# Substitutions in a minibinder against ribosomal protein bS6

A lone tryptophan lay on the β-sheet of the target, small ribosomal subunit protein bS6 from Alphaproteobacteria, amid aliphatic and aromatic side chains bordered by charged ones. A 74-residue minibinder covered this face. All structures and binding outcomes described here came from a structure prediction model, and none from an assay.

Target sequence: MNKFEAVLLVSPEISNSQLNKELENFENLLANSKGKVINKENWGLKDLSFSIFNFKKAFYKYFQIEINGNEIKNLSKNLGQNDNILRHLFIRVEKHQELPTKLINEKE

Starting binder: SREELLEEFYEFRIVGDGELDEDGFPVEPSYEELIKLAKEIIAALRADPDPSPAAEALIAKLEKGIKILEALLQ

In silico complex, binder last:
């Protein structure tokens, strides 16, 4: 198992319900590759410095994951075929940074 | 050496989407495309005036991955 950190840039035009389904689909793809989510953060809606598919904003979702390094390209390929996931990036890390355990009243 | 750079890149391996081919299927991105994607993400995170510690740490990791990719292109 290798450690990766992921950023998913998701369409700004989908509803919160559709966004939750897309994130669940990602977690299912990961589980099918015998990977797992270690932690996650919602980074919210952010402006893009360059348009992606004519969008100037995207929802940023951050994941800390573990997956076999042999599976990361297949995960990336499957994710790239999803029209609601505008862009994605994984980076291999030696250790995940510790996430804050609380930011009381932080909005999602 | 190039072998040492490839080993270092494996330790900071960046994987992402690239351009689609003429039939609409994803192709494996070039090093230039990975650099462009990583820089876009860094720019968006740096525009946040109050980034999470995870975002700040990711910026640093992406910058290291970019430098390795740039060295591989030379």
């Amino acid at each position: 198992m290798n450690k990766f950190e992921a950023v998913l840039l998701v369409s700004p035009e989908i509803s919160n319900s559709q966004l939750n389904k897309e994130l669940e689909n990602f977690e299912n793809l990961l589980a099918n590759s015998k990977g797992k989510v270690i932690n996650k953060e919602n980074w919210g809606l952010k402006d893009l410095s360059f348009s992606i598919f004519n969008f100037k904003k995207a929802f940023y979702k951050y994941f800390q994951i573990e997956i076999n390094g042999n599976e990361i390209k297949n995960l990336s390929k499957n994710l790239g075929q999803n029209d609601n996931i505008l862009r994605h990036l994984f980076i291999r890390v030696e250790k995940h940074q510790e996430l804050p355990t609380k930011l009381i009243n932080e909005k999602e | 050496s190039r072998e040492e750079l490839l080993e270092e890149f494996y330790e900071f391996r960046i994987v992402g989407d690239g351009e689609l081919d003429e039939d609409g299927f994803p192709v494996e991105p070039s090093y230039e495309e990975l650099i462009k994607l990583a820089k876009e993400i860094i720019a968006a995170l740096r525009a946040d005036p109050d980034p999470s510690p995870a975002a700040e740490a990711l910026i640093a990791k992406l910058e290291k991955g970019i430098k390795i990719l740039e060295a591989l292109l030379q």

The binder's second and third helices rested on target Trp43, Tyr60 and Leu89, while the loop after its first helix paired with the backbone of target Phe90 and Arg92. Each step modified the current lead, the best design up to that point.

## Step 1: Phe12 to Tyr, Asp17 to Glu

Binder Phe12, ending the first helix, grazed target Ile91 and Arg92, and loop residue Asp17 formed a salt bridge with target Arg87. Computed binding went up, and both substitutions were kept. Tyr12 packed against target Ile91 and paired with the Arg92 backbone, while Glu17 traded the salt bridge for a hydrogen bond to target His88. Either could have secured the loop.

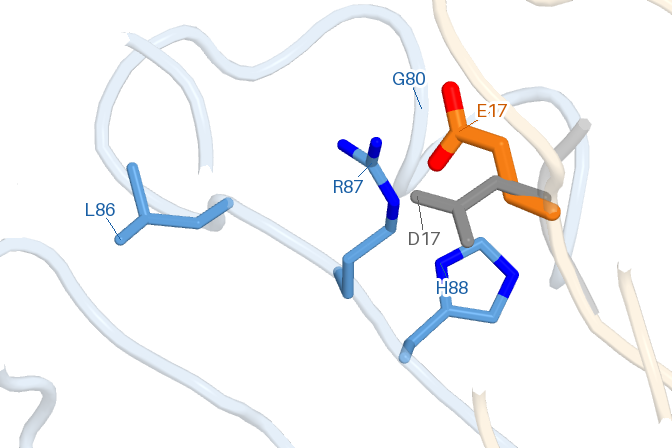
Asp17 (gray) to Glu (orange), with target Gly80, Arg87 and His88 in blue. Only one of the repeated predictions is pictured each time, with dashes for its possible hydrogen bonds; the discussion ignores those that don't recur across predictions.

## Step 2: Tyr12 to Arg, Asp48 to Tyr

Binder Tyr12 lay on target Ile91, and Asp48, in the loop after the second helix, paired with target Lys46. Predicted binding was much weaker. The binder shifted, Arg12 kept only its backbone bond, and Tyr48 met target Leu103. The lost packing and salt bridge may both have mattered.

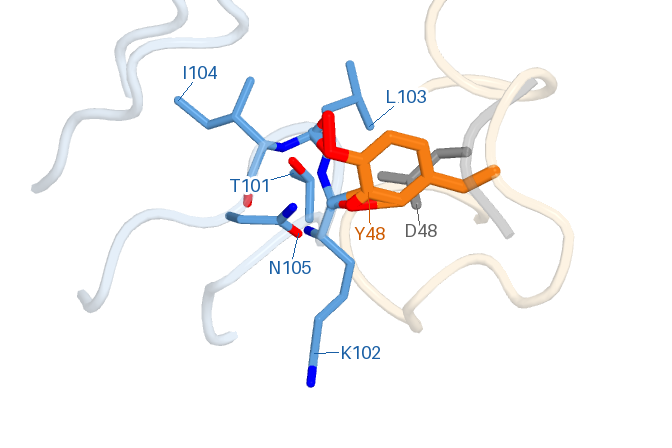
Asp48 to Tyr near target Leu103, with the old binder superposed on the new pose.

## Step 3: Asp48 to Asn, Leu62 to Asn

Binder Asp48 offset the charge of target Lys46, while Leu62, in the third helix, touched target Leu89. The predicted effect was strongly negative. Asn48 stayed against the lysine without a salt bridge, and Asn62 only skimmed the sheet, where a polar amide probably suited the hydrophobic surface poorly.

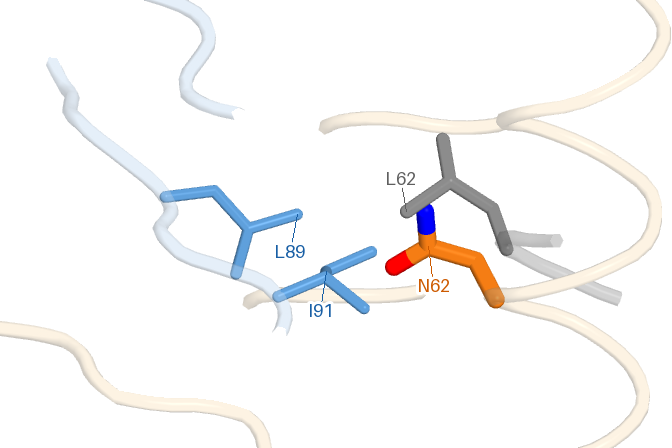
Leu62 to Asn beside target Leu89 and Ile91.

## Step 4: Arg13 to Leu, Ile41 to Phe

Binder loop residue Arg13 bonded to the backbone of target Arg92 and sat near the like charge of Lys73. Ile41, in the binder's second helix, covered target Val7, Leu9, Tyr60 and Leu89. Computed binding fell sharply. In a shifted pose, Leu13 took over binder Ile14's contact with target Leu89, and Phe41 reached target Trp43. The ring may have been too bulky for the original fit.

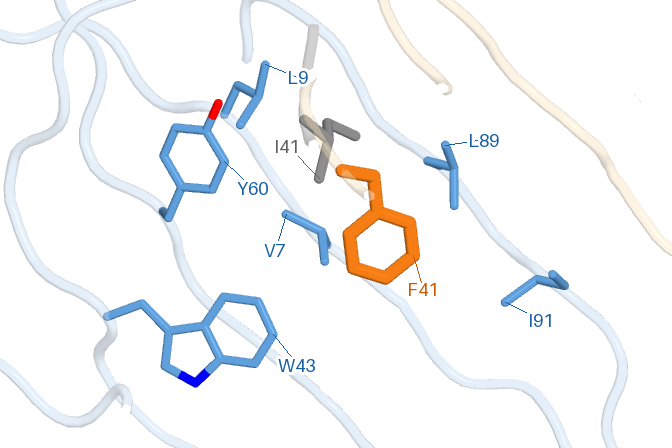
Ile41 to Phe among target Val7, Trp43, Tyr60 and Leu89.

## Step 5: Arg13 to His, Ala44 to Gly, Lys61 to Arg

Binder Arg13 adjoined target Arg92, and second-helix Ala44 rested on target Lys46 and Tyr60. Third-helix Lys61 formed a salt bridge with target Glu5 and a hydrogen bond with Gln97. Predicted binding was weaker. His13 kept the backbone bond, Arg61 lost the glutamine, and Gly44 made only glancing contacts. Glycine might also have loosened the helix.

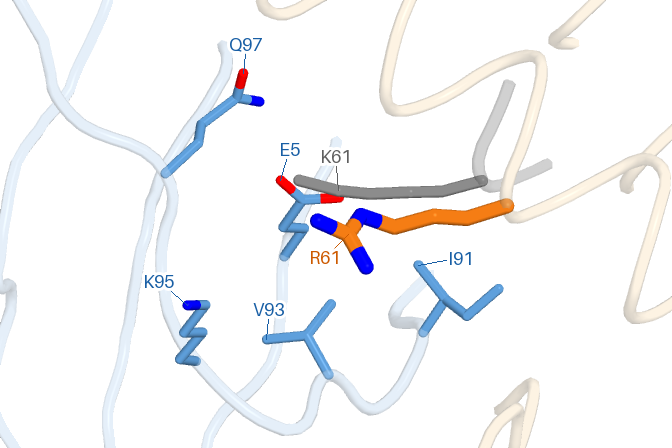
Lys61 to Arg near target Glu5, Val93 and Gln97.

## Step 6: Val15 to Ile, Lys61 to Arg

In the binder's loop, Val15 packed against target Ile72 and Phe90; binder Lys61 engaged target Glu5, Val93 and Gln97. Computed binding went down. Ile15 additionally reached target Phe4, but Arg61 again lacked the glutamine bond. These contacts did not clearly explain the decline.

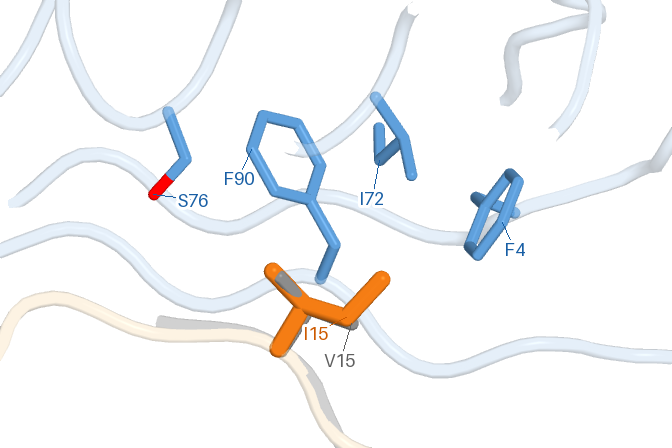
Val15 to Ile beside target Phe4, Ile72 and Phe90.

## Step 7: Glu28 to Asp, Leu37 to Phe, Ile41 to Asn

Along the binder's second helix, Glu28 paired with target Lys73, Leu37 lay on target Arg87 and Leu89, and Ile41 covered the patch around target Val7. The predicted effect was large and negative. The binder moved, Asp28 and Phe37 made no lasting contact, and Asn41 retained only target Leu89. The helix had probably lost its hydrophobic anchorage.

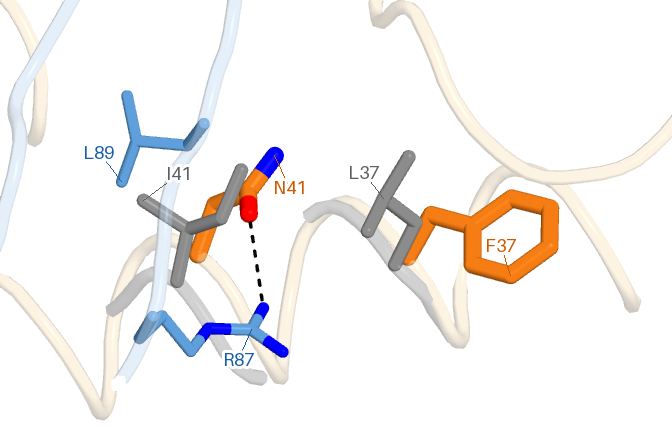
Ile41 to Asn and Leu37 to Phe near target Arg87 and Leu89, with the old binder superposed on the new pose.

## Step 8: Ile14 to Val, Leu58 to Ala

Binder loop residue Ile14 spanned target Leu89 and Ile91, and third-helix Leu58 spanned target Trp43 and Tyr62. Predicted binding became far weaker. Val14 kept only the leucine and Ala58 only the tryptophan, suggesting that the shorter side chains left gaps.

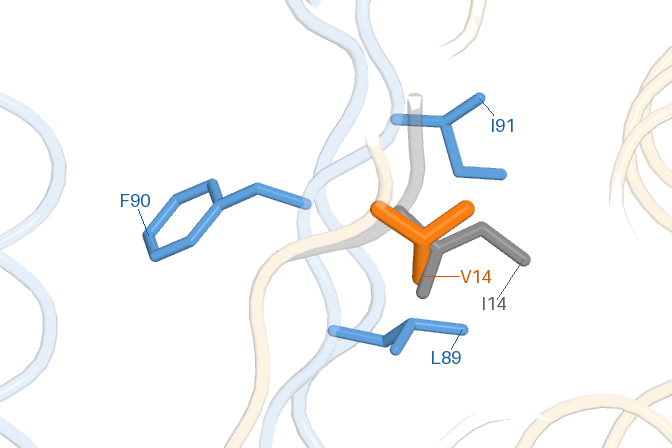
Ile14 to Val over target Leu89, Phe90 and Ile91.

## Step 9: Leu6 to Ala, Arg13 to Ile

Leu6, in the binder's first helix, had no persistent target contact; Arg13 lay near target Lys73 and Arg92. Computed binding dropped. Ile13 preserved the backbone bond and removed the like-charge pairing, but binder Tyr12 moved from target Ile91 to Phe4 and Gly69. That rearrangement may have outweighed any electrostatic relief.

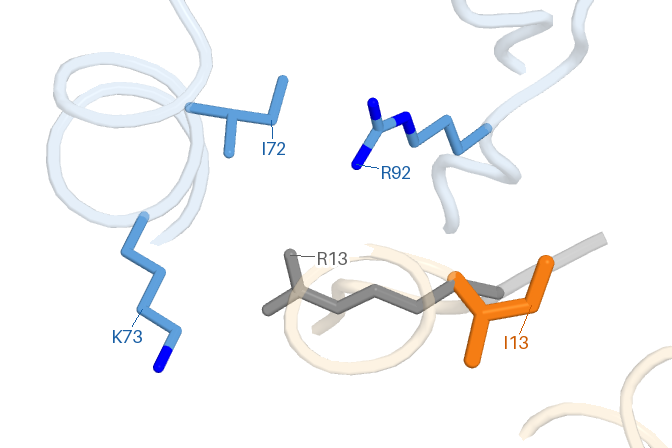
Arg13 to Ile near target Ile72, Lys73 and Arg92.

## Step 10: Glu28 to Asp, Lys61 to Ile

Binder Glu28 and Lys61 formed salt bridges with target Lys73 and Glu5, respectively. The predicted effect was negative. The shorter Asp28 lost its partner, and Ile61 settled on target Ile91 and Val93. Hydrophobic contact apparently did not compensate for the charge pairs.

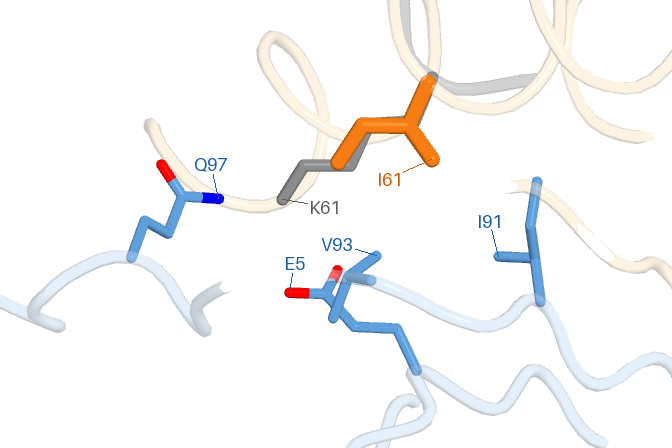
Lys61 to Ile among target Glu5, Ile91 and Val93.

## Step 11: Glu19 to Tyr, Ile41 to Trp, Ala55 to Leu

Binder loop residue Glu19 had no stable target partner, Ile41 sat on the patch around target Val7, and third-helix Ala55 touched target Trp43. Computed binding went down steeply. Tyr19 remained free and Leu55 gained no partner, while Trp41 left target Tyr60 and extended to Arg87 and His88. Crowding by the larger residues was a plausible cause.

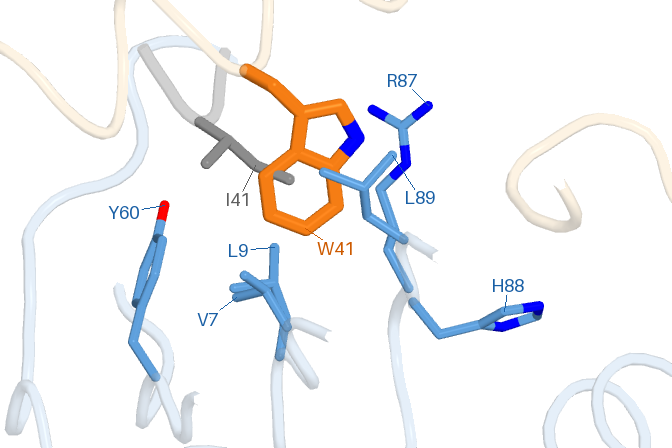
Ile41 to Trp among target Val7, Tyr60, Arg87 and Leu89.

## Step 12: Leu6 to Ala, Tyr12 to Ala, Ile14 to Met

Binder Leu6 lacked a regular target contact, whereas Tyr12 and Ile14 both touched target Ile91. Predicted binding weakened. Met14 kept the isoleucine's partners, but Ala12 lost both packing and backbone pairing, which may have loosened the adjoining loop.

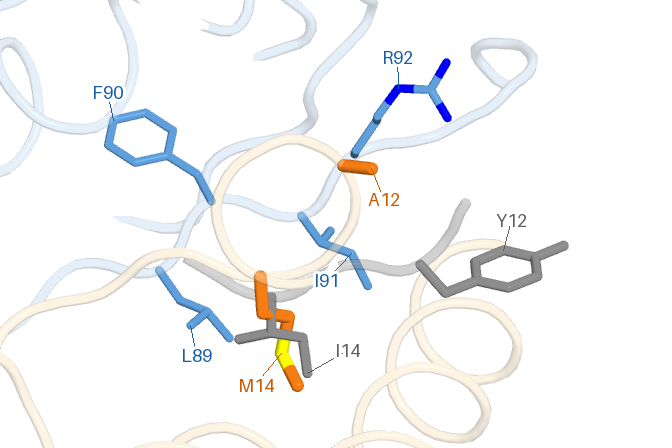
Ile14 to Met and Tyr12 to Ala along target Leu89, Ile91 and Arg92.

## Step 13: Arg13 to Leu, Ile41 to Glu

Binder Arg13 paired with the target Arg92 backbone, and Ile41 contacted target Val7, Leu9, Tyr60 and Leu89. The predicted effect was severely negative. The binder could not be placed reliably, so its contacts were unknown. Burying a carboxylate on that hydrophobic patch would probably be costly.

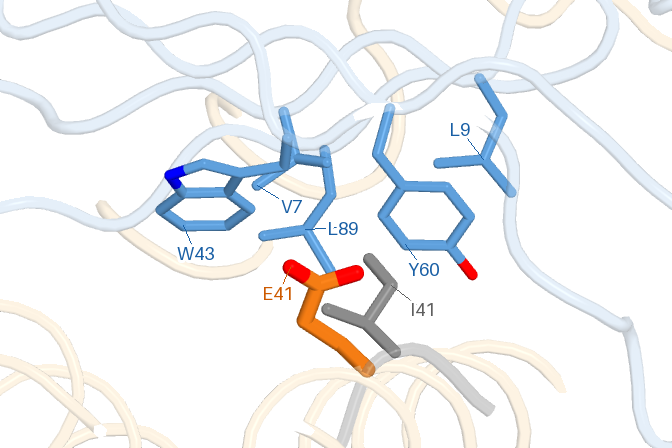
Ile41 to Glu, overlaid on the earlier pose, near target Val7, Leu9, Tyr60 and Leu89.

## Step 14: Glu17 to Leu, Pro26 to Ile

In the binder's long loop, Glu17 hydrogen-bonded to target His88 and Pro26 touched target Lys77. Computed binding declined. Leu17 merely brushed target Arg87 and His88, and Ile26 met target Gly80. Losing the hydrogen bond or proline's rigidity could have been responsible.

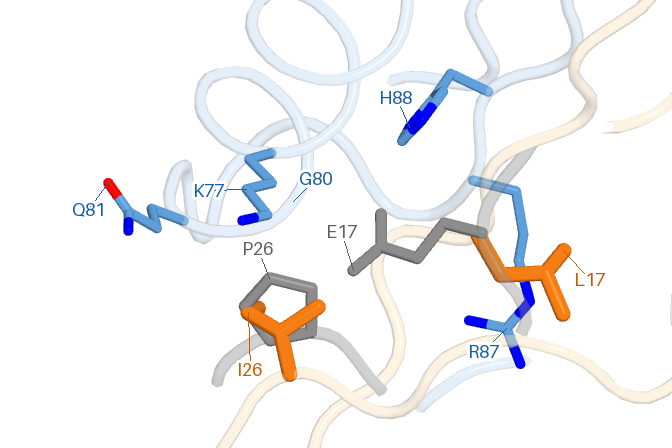
Glu17 to Leu and Pro26 to Ile near target Lys77, Gly80 and His88.

## Step 15: Tyr12 to Met, Glu17 to Asn, Lys61 to Arg

In the current lead, still that of step 1, Tyr12 touched target Ile91, Glu17 bonded to target His88, and Lys61 paired with target Glu5. Predicted binding was stronger, and all three substitutions were carried forward. Asn17 hydrogen-bonded to both the side chain and backbone of target His88, Met12 kept the backbone pairing, and Arg61 kept the salt bridge. Since Arg61 had also appeared in weaker designs, Asn17 seemed a likelier contributor, although it was never tested alone.

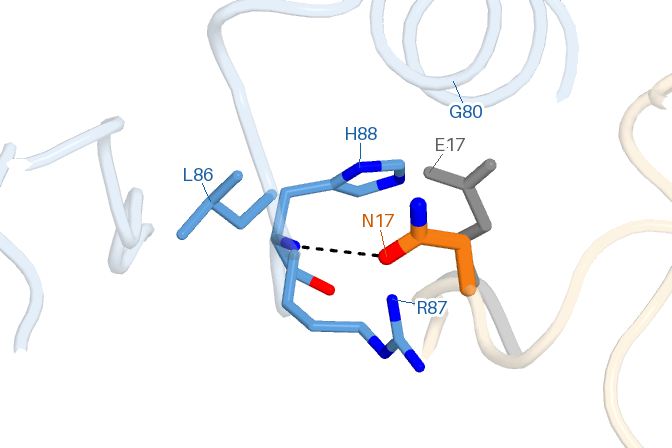
Glu17 to Asn beside target Arg87 and His88.

## Step 16: Arg13 to His, Pro29 to Ser

Binder Arg13 now rested on target Phe4 and Arg92, while second-helix Pro29 had no consistent target contact. Computed binding rose, and both substitutions were retained. His13 added target Gly69 and Ile72, Ser29 remained unengaged, and binder Gly16 gained backbone hydrogen bonds to target Ser76 and His88. The compact ring may have let the loop settle, although His13 had accompanied a decline alongside different substitutions in step 5.

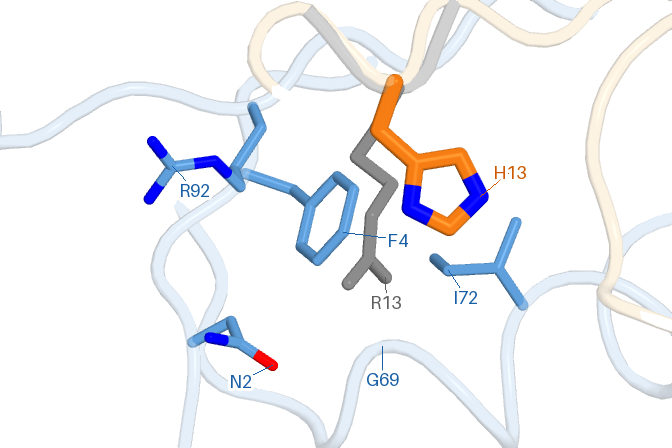
Arg13 to His among target Phe4, Gly69, Ile72 and Arg92.

## The resulting design and the target's preferences

Step 16 gave the best design, with far stronger predicted binding than the start. It carried Met12, His13, Asn17, Ser29 and Arg61.

Final binder: SREELLEEFYEMHIVGNGELDEDGFPVESSYEELIKLAKEIIAALRADPDPSPAAEALIARLEKGIKILEALLQ

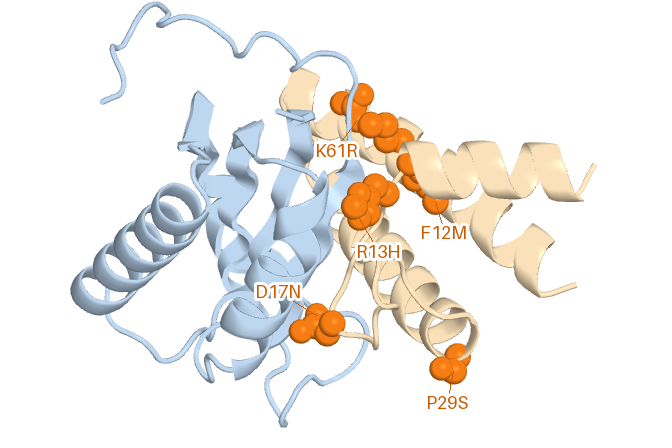
The final complex, with the target pale blue, the binder pale orange and the substituted side chains as orange spheres.

Because substitutions always came in groups, preferences at single positions remained inferences. The predictions favored an aliphatic centre of binder Ile14, Leu37, Ile41, Leu58 and Leu62 over target Val7, Trp43, Tyr60, Leu89 and Ile91. Along the sheet's edge they favored backbone pairing, with a sizeable uncharged residue at binder position 12, histidine at 13 in the final context, valine at 15 and a hydrogen-bonding partner for target His88 at 17. At the rim, they favored an acid at binder position 48 facing target Lys46 and a base at 61 facing target Glu5.

The predictions disfavored designs that shortened the central side chains, put glycine at binder position 44 or removed those rim charges. Most consistently, every design with an aromatic, polar or charged replacement for binder Ile41 had much weaker computed binding.